# Side-chain swaps in a nanobody against a RelE/ParE family toxin

The starting design is a 116-residue nanobody modelled with all three CDR loops against a type II toxin-antitoxin system RelE/ParE family toxin. Nothing here is measured in a lab: the structures and the effect of every swap are computer predictions.

Target sequence: MEFYSVLLKPSVEKDFRGLPKAILSRVFSAIENLGEEPFPSKAAKLEGMDRTFRIRIGDYRIIYEVEKTKKVITILYVRHRREVYRRF

Starting binder sequence: QVQLVESGGGLVQPRGSLRLSCAASGFTLSILYMSWYRQAPGKEREMVSTIKMYSGSTNYSDSVKGRFTISRDNAKNTVYLHMNSLKPEDTAVYYCNAKSFGQNPWGQGTQVTVSS

Co-folded model of the target and the binder:
């Protein structure tokens, strides 16, 4: 079975550089697993947003979109939990 | 330039063994998955094996499970496919594929022929 393709919004590369090394490693491992299973039990759908989900990694959150038809995941943000709601 | 270069294909007798290599270069972001696919004449390309580059977890198609092993050498940025107990139906061009963020390149392929 083919894994989902994983895309990054342009700003996410900057998000990665701002993470502690231990968190970054866990983030990449979590993203790696999302390509195999985009809807893990620990993911929560974000209310009021289309096809958008959240996963917790310590005090950080991975925010991502899933396009099932094209089998694409787009990573939108990887930010501290206090910063996740700033877009609203 | 992102590049995947396969090697190690060849002619082998039934029940023989081969080791394929795929060397990755030119990626600016981490590679998430590396996979082997194969395509026999007149057939569609099919997945053989995949390795998750961070966890090391592996997956195999049912047709090769127990006979093939995928592995990674982190120092060389290379993945291998150890093929044992080869059968004529394993004859195909074997392709390396990598998925990184926004990139999904393929190698040129290496021919594996199991005689008889």
């Amino acid at each position: 079975m083919e894994f989902y393709s994983v895309l990054l919004k342009p700003s996410v590369e900057k998000d990665f550089r701002g993470l502690p090394k231990a968190i970054l490693s866990r983030v990449f491992s979590a993203i790696e697993n999302l390509g195999e299973e985009p809807f893990p039990s620990k993911a929560a759908k974000l209310e009021g947003m289309d096809r958008t989900f959240r996963i917790r990694i310590g005090d950080y959150r991975i925010i991502y979109e899933v396009e099932k038809t094209k089998k694409v995941i787009t990573i939108l943000y990887v930010r501290h939990r206090r910063e996740v709601y700033r877009r609203f | 330039q992102v590049q995947l270069v396969e090697s190690g294909g060849g002619l082998v007798q039934p029940r023989g063994s081969l080791r394929l290599s795929c060397a990755a270069s030119g990626f600016t972001l981490s590679i998430l998955y590396m996979s082997w696919y194969r395509q026999a004449p007149g057939k569609e390309r099919e997945m053989v094996s995949t390795i998750k580059m961070y966890s090391g977890s592996t997956n195999y198609s049912d047709s090769v499970k127990g006979r093939f092993t995928i592995s990674r050498d982190n120092a060389k940025n290379t993945v291998y496919l150890h093929m044992n107990s080869l059968k004529p139906e394993d004859t195909a061009v074997y392709y390396c594929n990598a998925k990184s963020f926004g990139q999904n390149p393929w190698g040129q392929g290496t021919q594996v022929t199991v005689s008889s």

Numbering runs sequentially along each chain, without an antibody scheme. In the binder's CDR1, L29 rests on target E13, L32 on target V6, and Y33 on target F3 and E32. CDR2 gathers around that helical E32, while binder K52 forms a salt bridge with target E36. In CDR3, F101 lies against target V6, L8, F28 and I31, and G102 hydrogen-bonds backbone to backbone with target V6.

Each variant is built on and compared with the parent sequence, meaning the best design so far.

## N to Y at position 59

What does a ring do at this CDR2 position? The swap is predicted to strengthen binding. N59 only grazes target F3 and E36, whereas Y59 packs against both, reaches target M1 and hydrogen-bonds to E36. The larger side chain probably covers nonpolar surface that asparagine leaves open. This variant becomes the parent sequence.

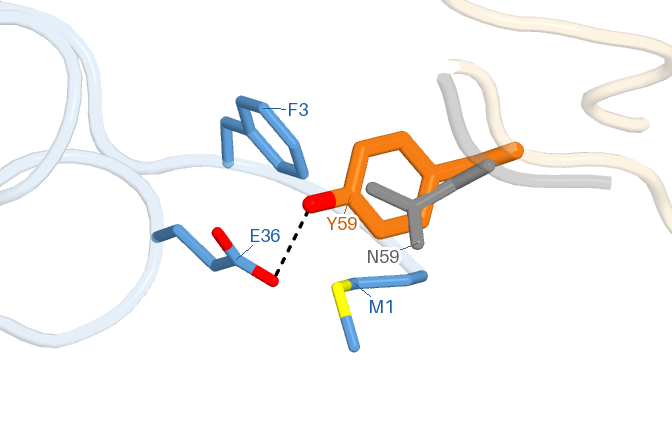
N to Y at position 59 beside target M1, F3 and E36, with the old side chain gray, the new one orange and target residues blue. These views use one predicted model apiece and draw its polar contacts as dashes; the text counts only contacts that most of the models share.

## Y to H at position 33, F to I at position 101

How does the binder fare with two smaller side chains? Predicted binding is greatly reduced. H33 keeps target F3 but loses tyrosine's packing on target E32 and its hydrogen bonds to the backbone of E32 and G35. I101 touches target L8 and F16, giving up V6, F28 and I31. Either loss could matter, and neither swap is kept.

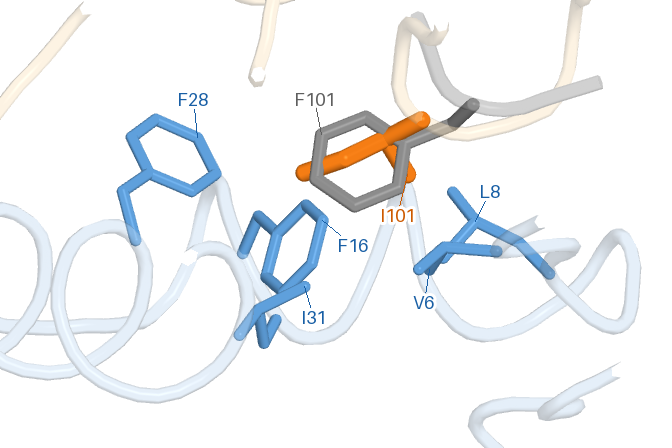
F to I at position 101, with target V6, L8, F16, F28 and I31.

## Y to F at position 54

Does this CDR2 tyrosine need its hydroxyl? Predicted binding is essentially unchanged. F54 packs on target F28 and E32 just as Y54 does, and its backbone still hydrogen-bonds to E32. The hydroxyl appears dispensable, but with no gain the parent sequence keeps Y54.

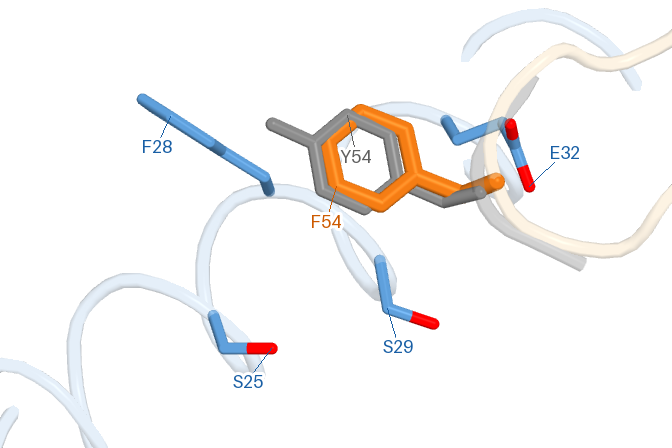
Y to F at position 54, with target S25, F28, S29 and E32.

## S to G at position 30, S to K at position 57

What follows from trimming CDR1 and adding a charge to CDR2? The variant is predicted to bind more tightly. The contacts do not explain this well: G30 loses serine's contact with target F28, K57 only brushes target E36, and binder Y33 loses its bond to the backbone of target G35. Glycine's flexibility or lysine's attraction to the acidic E36 might help. Both swaps enter the parent sequence.

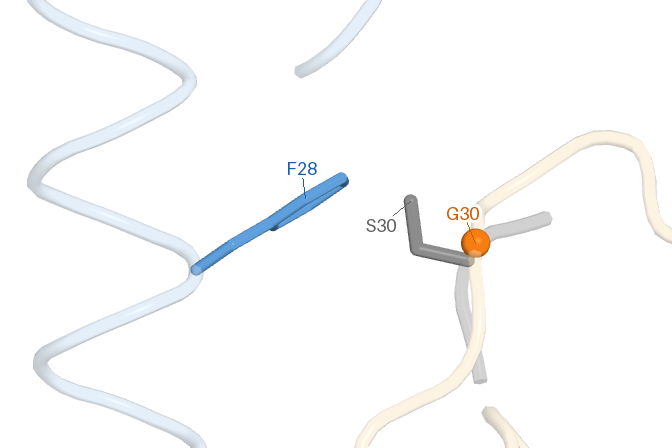
S to G at position 30, with target F28.

## F to L at position 101

Can leucine stand in for the CDR3 ring? This swap is predicted to weaken binding. In the parent sequence, F101 touches target V6, L8, F16, F28 and I31, and L101 loses F16 and I31. Leucine is greasy too, but seems too small to span this hydrophobic patch between strand and helices. F101 stays.

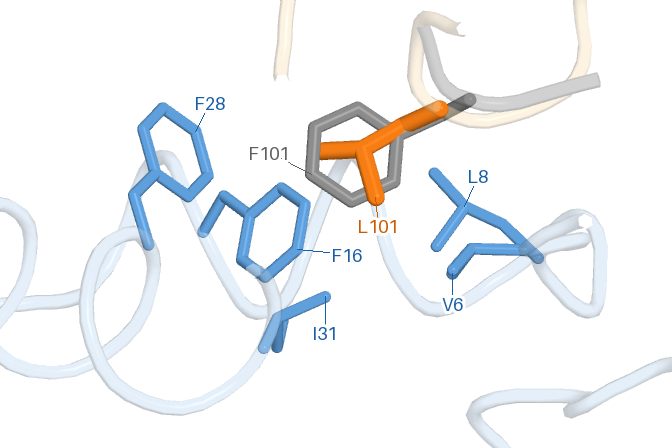
F to L at position 101, with target V6, L8, F16, F28 and I31.

## Y to G at positions 33 and 54

What happens when both side chains are removed? The variant scores far below the parent sequence, and the prediction offers no reliable placement for it. The tyrosines normally cover target F3, F28, S29 and E32. Glycine removes that packing and may loosen both loops, though the two positions' shares cannot be separated. The variant is dropped.

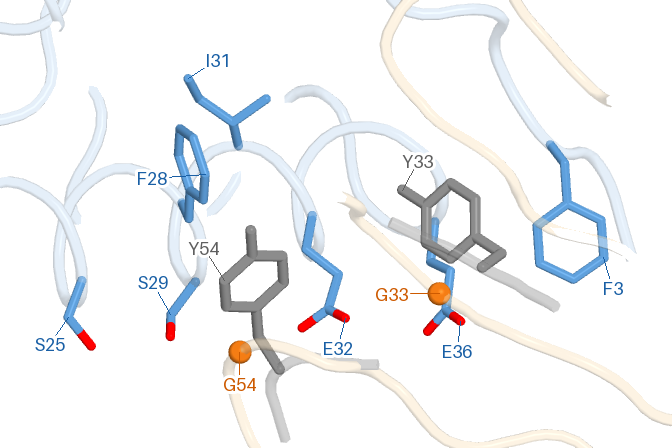
Y to G at positions 33 and 54, with target F3, F28, S29 and E32.

## Y to W at positions 33 and 54

What about larger rings at the same sites? Predicted binding is reduced. W33 adds packing on target G35 but loses the hydrogen bond to the backbone of target E32. W54 keeps its predecessor's contacts and adds target S25. Touching more residues may not make up for the lost bond or an awkward fit. Both tyrosines remain.

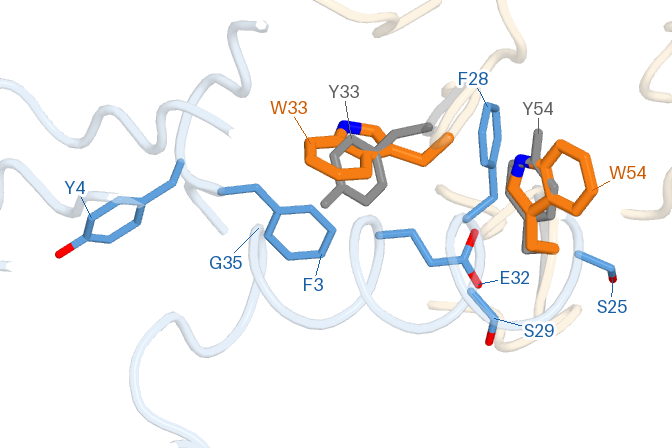
Y to W at positions 33 and 54, with target F3, S25, F28, S29, E32 and G35.

## L to I at position 29, F to I at position 101

How do two isoleucines fare? The variant underperforms in silico. I29 keeps target E13 and adds F28. I101 stays by the target strand at V6, L7 and L8, losing the helical F16, F28 and I31. Given the leucine result, the missing ring is the likelier cause, though it is not isolated here. Neither swap carries forward.

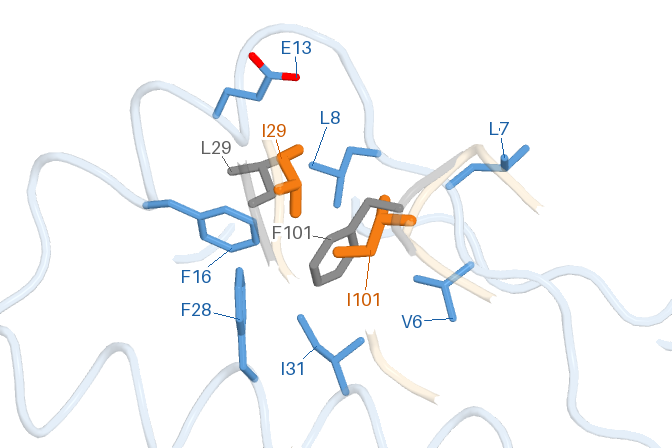
L to I at position 29 and F to I at position 101, with target V6, L8, E13, F16, F28 and I31.

## Y to N at position 59, K to R at position 99

What does restoring asparagine do alongside a CDR3 arginine? The pair is predicted to weaken binding sharply. N59 just skims target M1, losing F3 and E36. R99 packs on target F3 but lacks lysine's hydrogen bond to its backbone, and binder T50 and K52 also leave F3. The loss fits the earlier benefit of Y59, although R99 may contribute. The parent sequence stands.

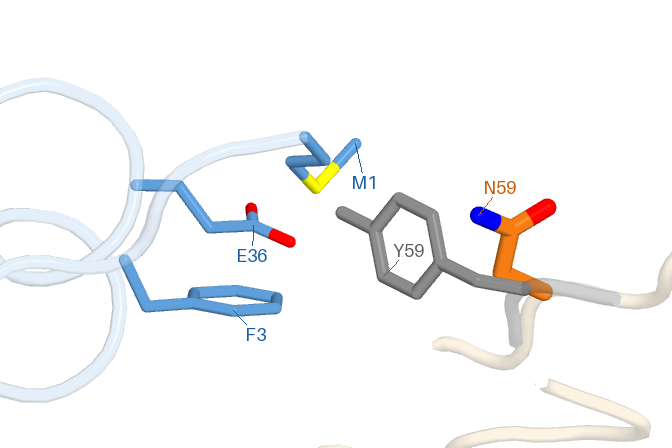
Y to N at position 59, with target M1, F3 and E36.

## K to Y at position 52, S to R at position 55

Can CDR2 carry its positive charge elsewhere? This variant is predicted to bind far more weakly. Y52 still packs on target F3 and E32, but loses the salt bridge to E36 and the hydrogen bond to N33. R55 reaches target S29 and bonds to N33, giving up serine's side-chain bond to E32. The binder shifts, and its Y33 loses target F3 and the E32 backbone bond. The charge may need its original location, and both swaps are discarded.

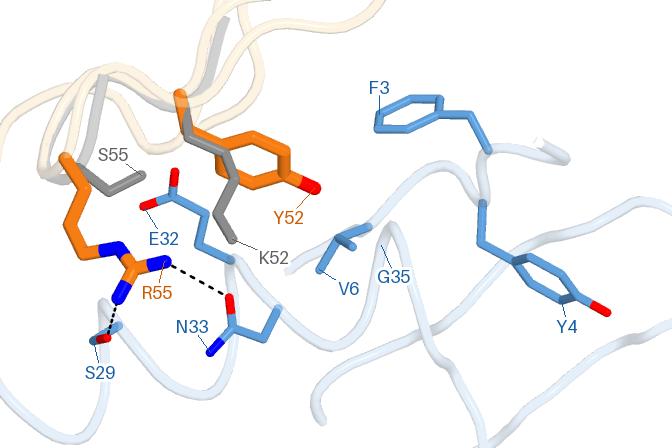
K to Y at position 52 and S to R at position 55, with the old binder laid onto the new pose near target F3, S29, E32 and N33.

## L to M at position 32, M to N at position 53

How do these CDR1 and CDR2 swaps fare together? Predicted binding is much reduced. M32 keeps target V6 and trades E32 for I31, while N53 retains the backbone hydrogen bond to target E32. Such modest contact changes do not account for the size of the drop. The parent sequence is retained.

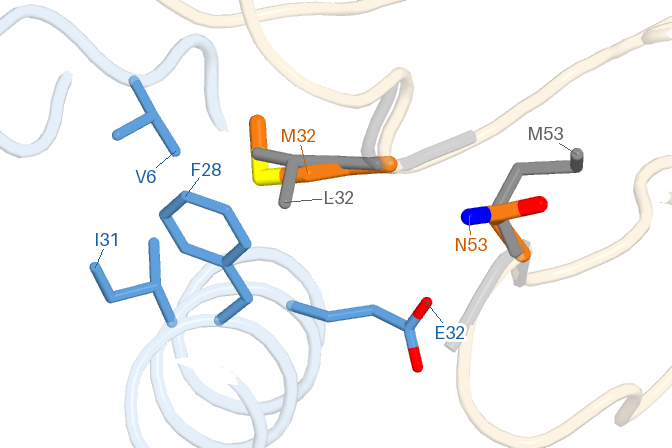
L to M at position 32 and M to N at position 53, with target V6, F28, I31 and E32.

## Y to R at position 59

Can a positive charge replace this ring? The variant scores below the parent sequence. R59 forms a salt bridge with target E36 and still touches F3, but loses packing on M1 and E36. Broad coverage seems more valuable here than charge pairing, so Y59 stays.

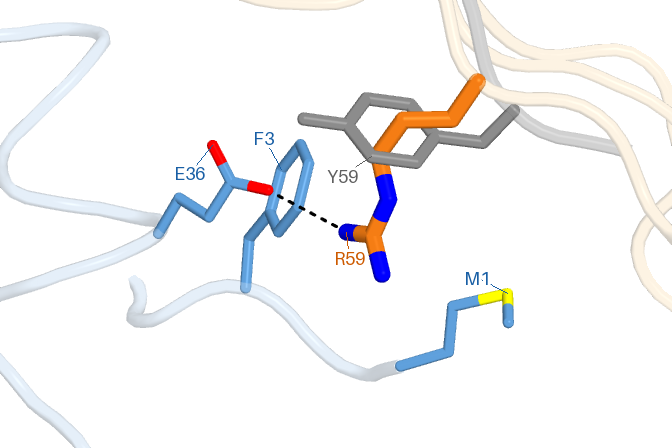
Y to R at position 59, with target M1, F3 and E36.

## L to I at position 29, S to Y at position 55

What does I29 do when paired with a CDR2 tyrosine? The variant outperforms the parent sequence in silico. I29 adds target L8 and F16 to its E13 contact. Y55 gives up serine's side-chain bond to target E32, keeps the backbone bond, and packs on target S29 and N33. Wider packing at either site could explain the gain. This is the new parent sequence.

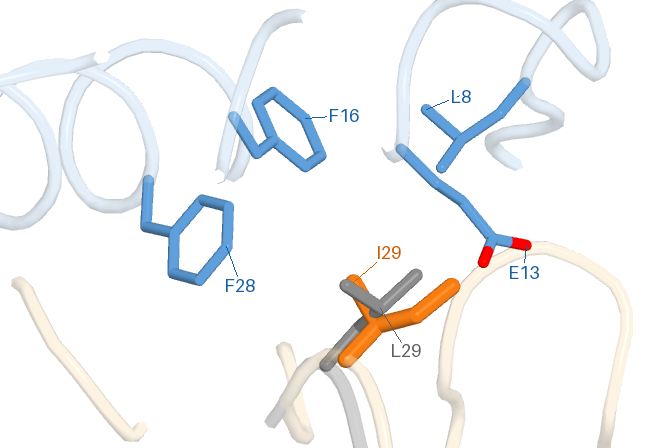
L to I at position 29, with target L8, E13, F16 and F28.

## Y to D at position 33, F to L at position 101

How do an acid and a leucine do in place of two rings? They are predicted to weaken binding severely, and no dependable pose emerges. Aspartate would put a negative charge near target E32 and remove the ring from target F3. L101 already underperforms alone, probably by underfilling its patch. Neither is adopted.

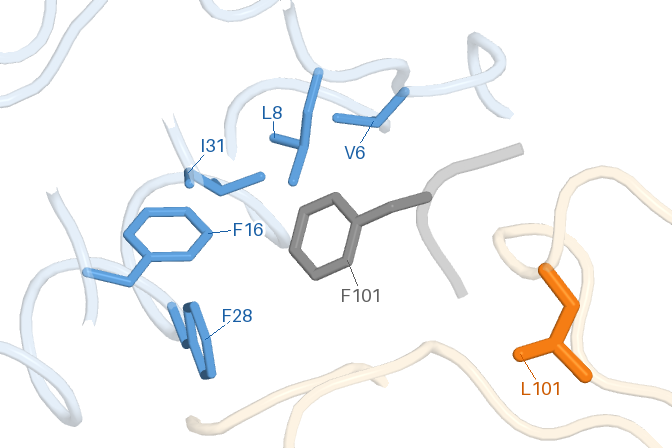
F to L at position 101, with the variant laid onto the earlier design's pose near target V6, L8, F16, F28 and I31.

## Y to R at position 33

Does a positive charge suit this site beside target E32? Predicted binding is greatly reduced, and again the binder cannot be placed with confidence. This lone swap shows that Y33 matters. Its packing on target F3 and E32 and its bond to the E32 backbone probably depend on a shape that arginine cannot mimic. Y33 is kept.

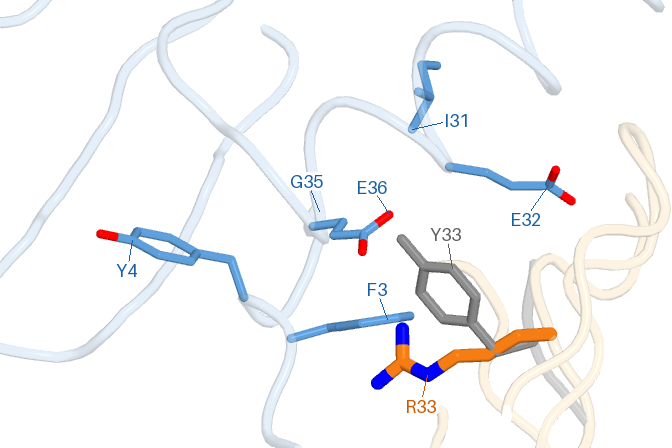
Y to R at position 33, with the variant laid onto the earlier design's pose near target F3, E32, G35 and E36.

## Y to S at position 55, Y to N at position 59

What happens when both return to their starting residues? The variant is predicted to bind much more weakly. S55 regains its side-chain bond to target E32 but leaves S29 and N33. N59 holds target M1 but loses F3 and E36. Lost packing is a plausible cause, though position 55's share is unknown. Both tyrosines stay.

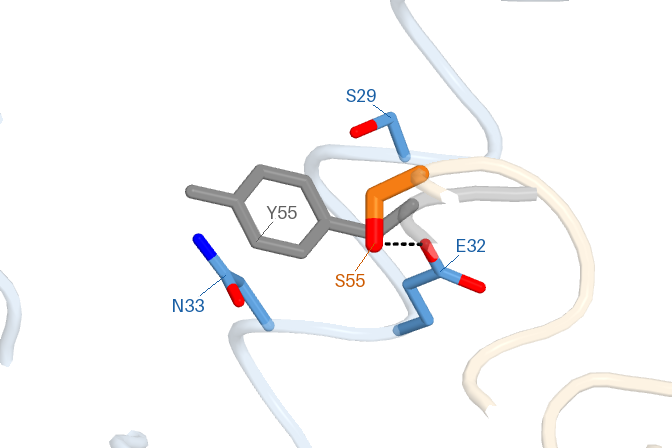
Y to S at position 55, with target S29, E32 and N33.

## Y to F at position 59

Does the hydroxyl matter here? The variant scores about level with the parent sequence. F59 loses the hydrogen bond to target E36 but keeps packing on M1, F3 and E36. Binder K57 gains a salt bridge to E36, which may compensate. The ring looks like the important part, and the parent sequence keeps Y59.

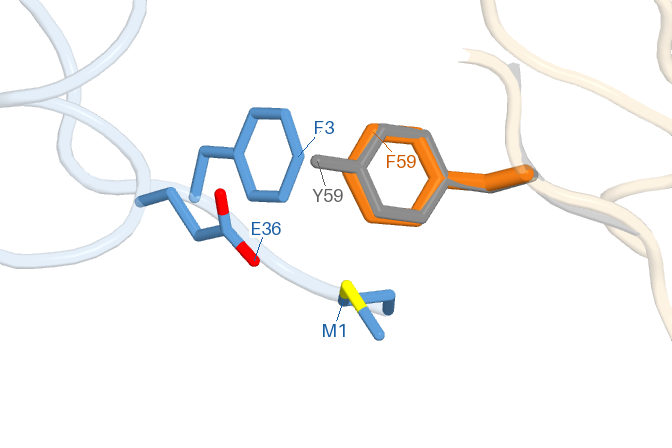
Y to F at position 59, with target M1, F3 and E36.

## Y to F at position 59, F to Y at position 101

What if the hydroxyl moves from one ring to the other? Predicted binding falls steeply. F59 packs as before, while Y101 keeps target V6, L8 and I31 but loses F16 and F28. Since F59 alone is neutral, Y101 is the likely cause, perhaps because its polar tip fits poorly in the hydrophobic patch. The variant is set aside.

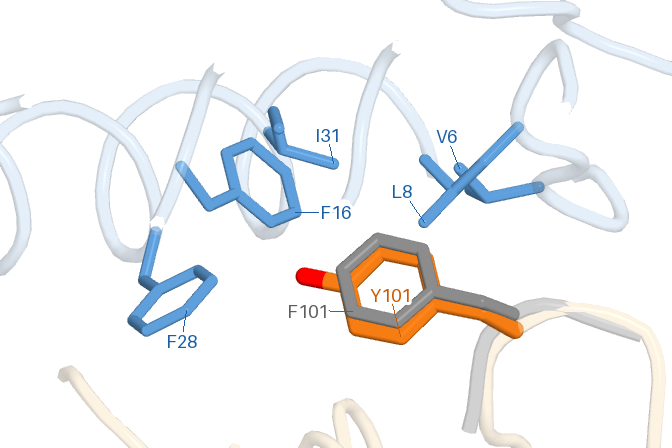
F to Y at position 101, with target V6, L8, F16, F28 and I31.

## Y to F at position 33, G to R at position 102

How does removing a hydroxyl combine with adding a CDR3 charge? The variant underperforms by a wide margin in silico. F33 packs on target F3, E32 and G35 but loses the bond to the E32 backbone. R102 gains a salt bridge with target E13 and loses glycine's backbone pairing with target V6. Either missing hydrogen bond could be responsible, and neither swap is kept.

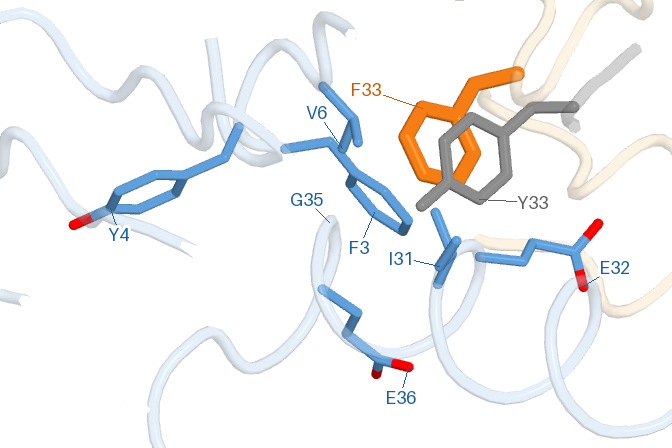
Y to F at position 33, with target F3, E32, G35 and E36.

## The best design and what the target wants

The best design carries L to I at position 29, S to G at 30, S to Y at 55, S to K at 57 and N to Y at 59. It is predicted to bind far more tightly than the start, with a confidently modelled interface.

Final binder sequence: QVQLVESGGGLVQPRGSLRLSCAASGFTIGILYMSWYRQAPGKEREMVSTIKMYYGKTYYSDSVKGRFTISRDNAKNTVYLHMNSLKPEDTAVYYCNAKSFGQNPWGQGTQVTVSS

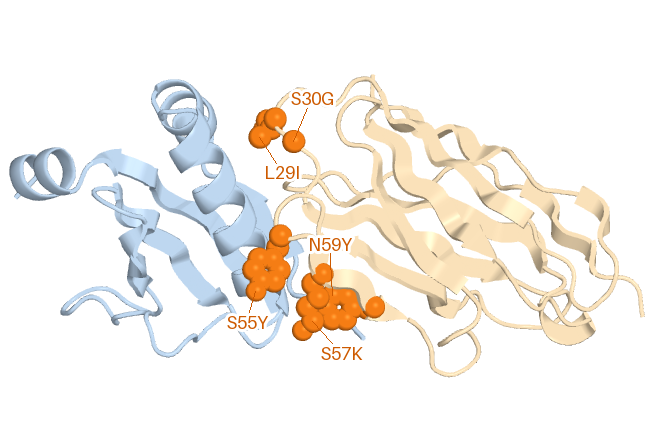
The whole final complex, with the target pale blue, the binder pale orange and side chains that differ from the start as orange spheres.

The predictions favor rings at three binder positions: phenylalanine at 101 for the hydrophobic patch of target V6, L8, F16, F28 and I31, tyrosine at 33 for target F3 and E32, and tyrosine or phenylalanine at 59 for target M1, F3 and E36. Either of those rings also serves at 54, against target F28.

With evidence only from paired swaps, they favor I29 with Y55 and G30 with K57. They also favor keeping L32, M53, the K52 salt bridge to target E36, and the G102 backbone pairing with target V6.

The changes they disfavor are shrinking the ring at 101 or giving it a hydroxyl, replacing Y33, and trading a well-packed ring for a charge merely because a target glutamate lies nearby.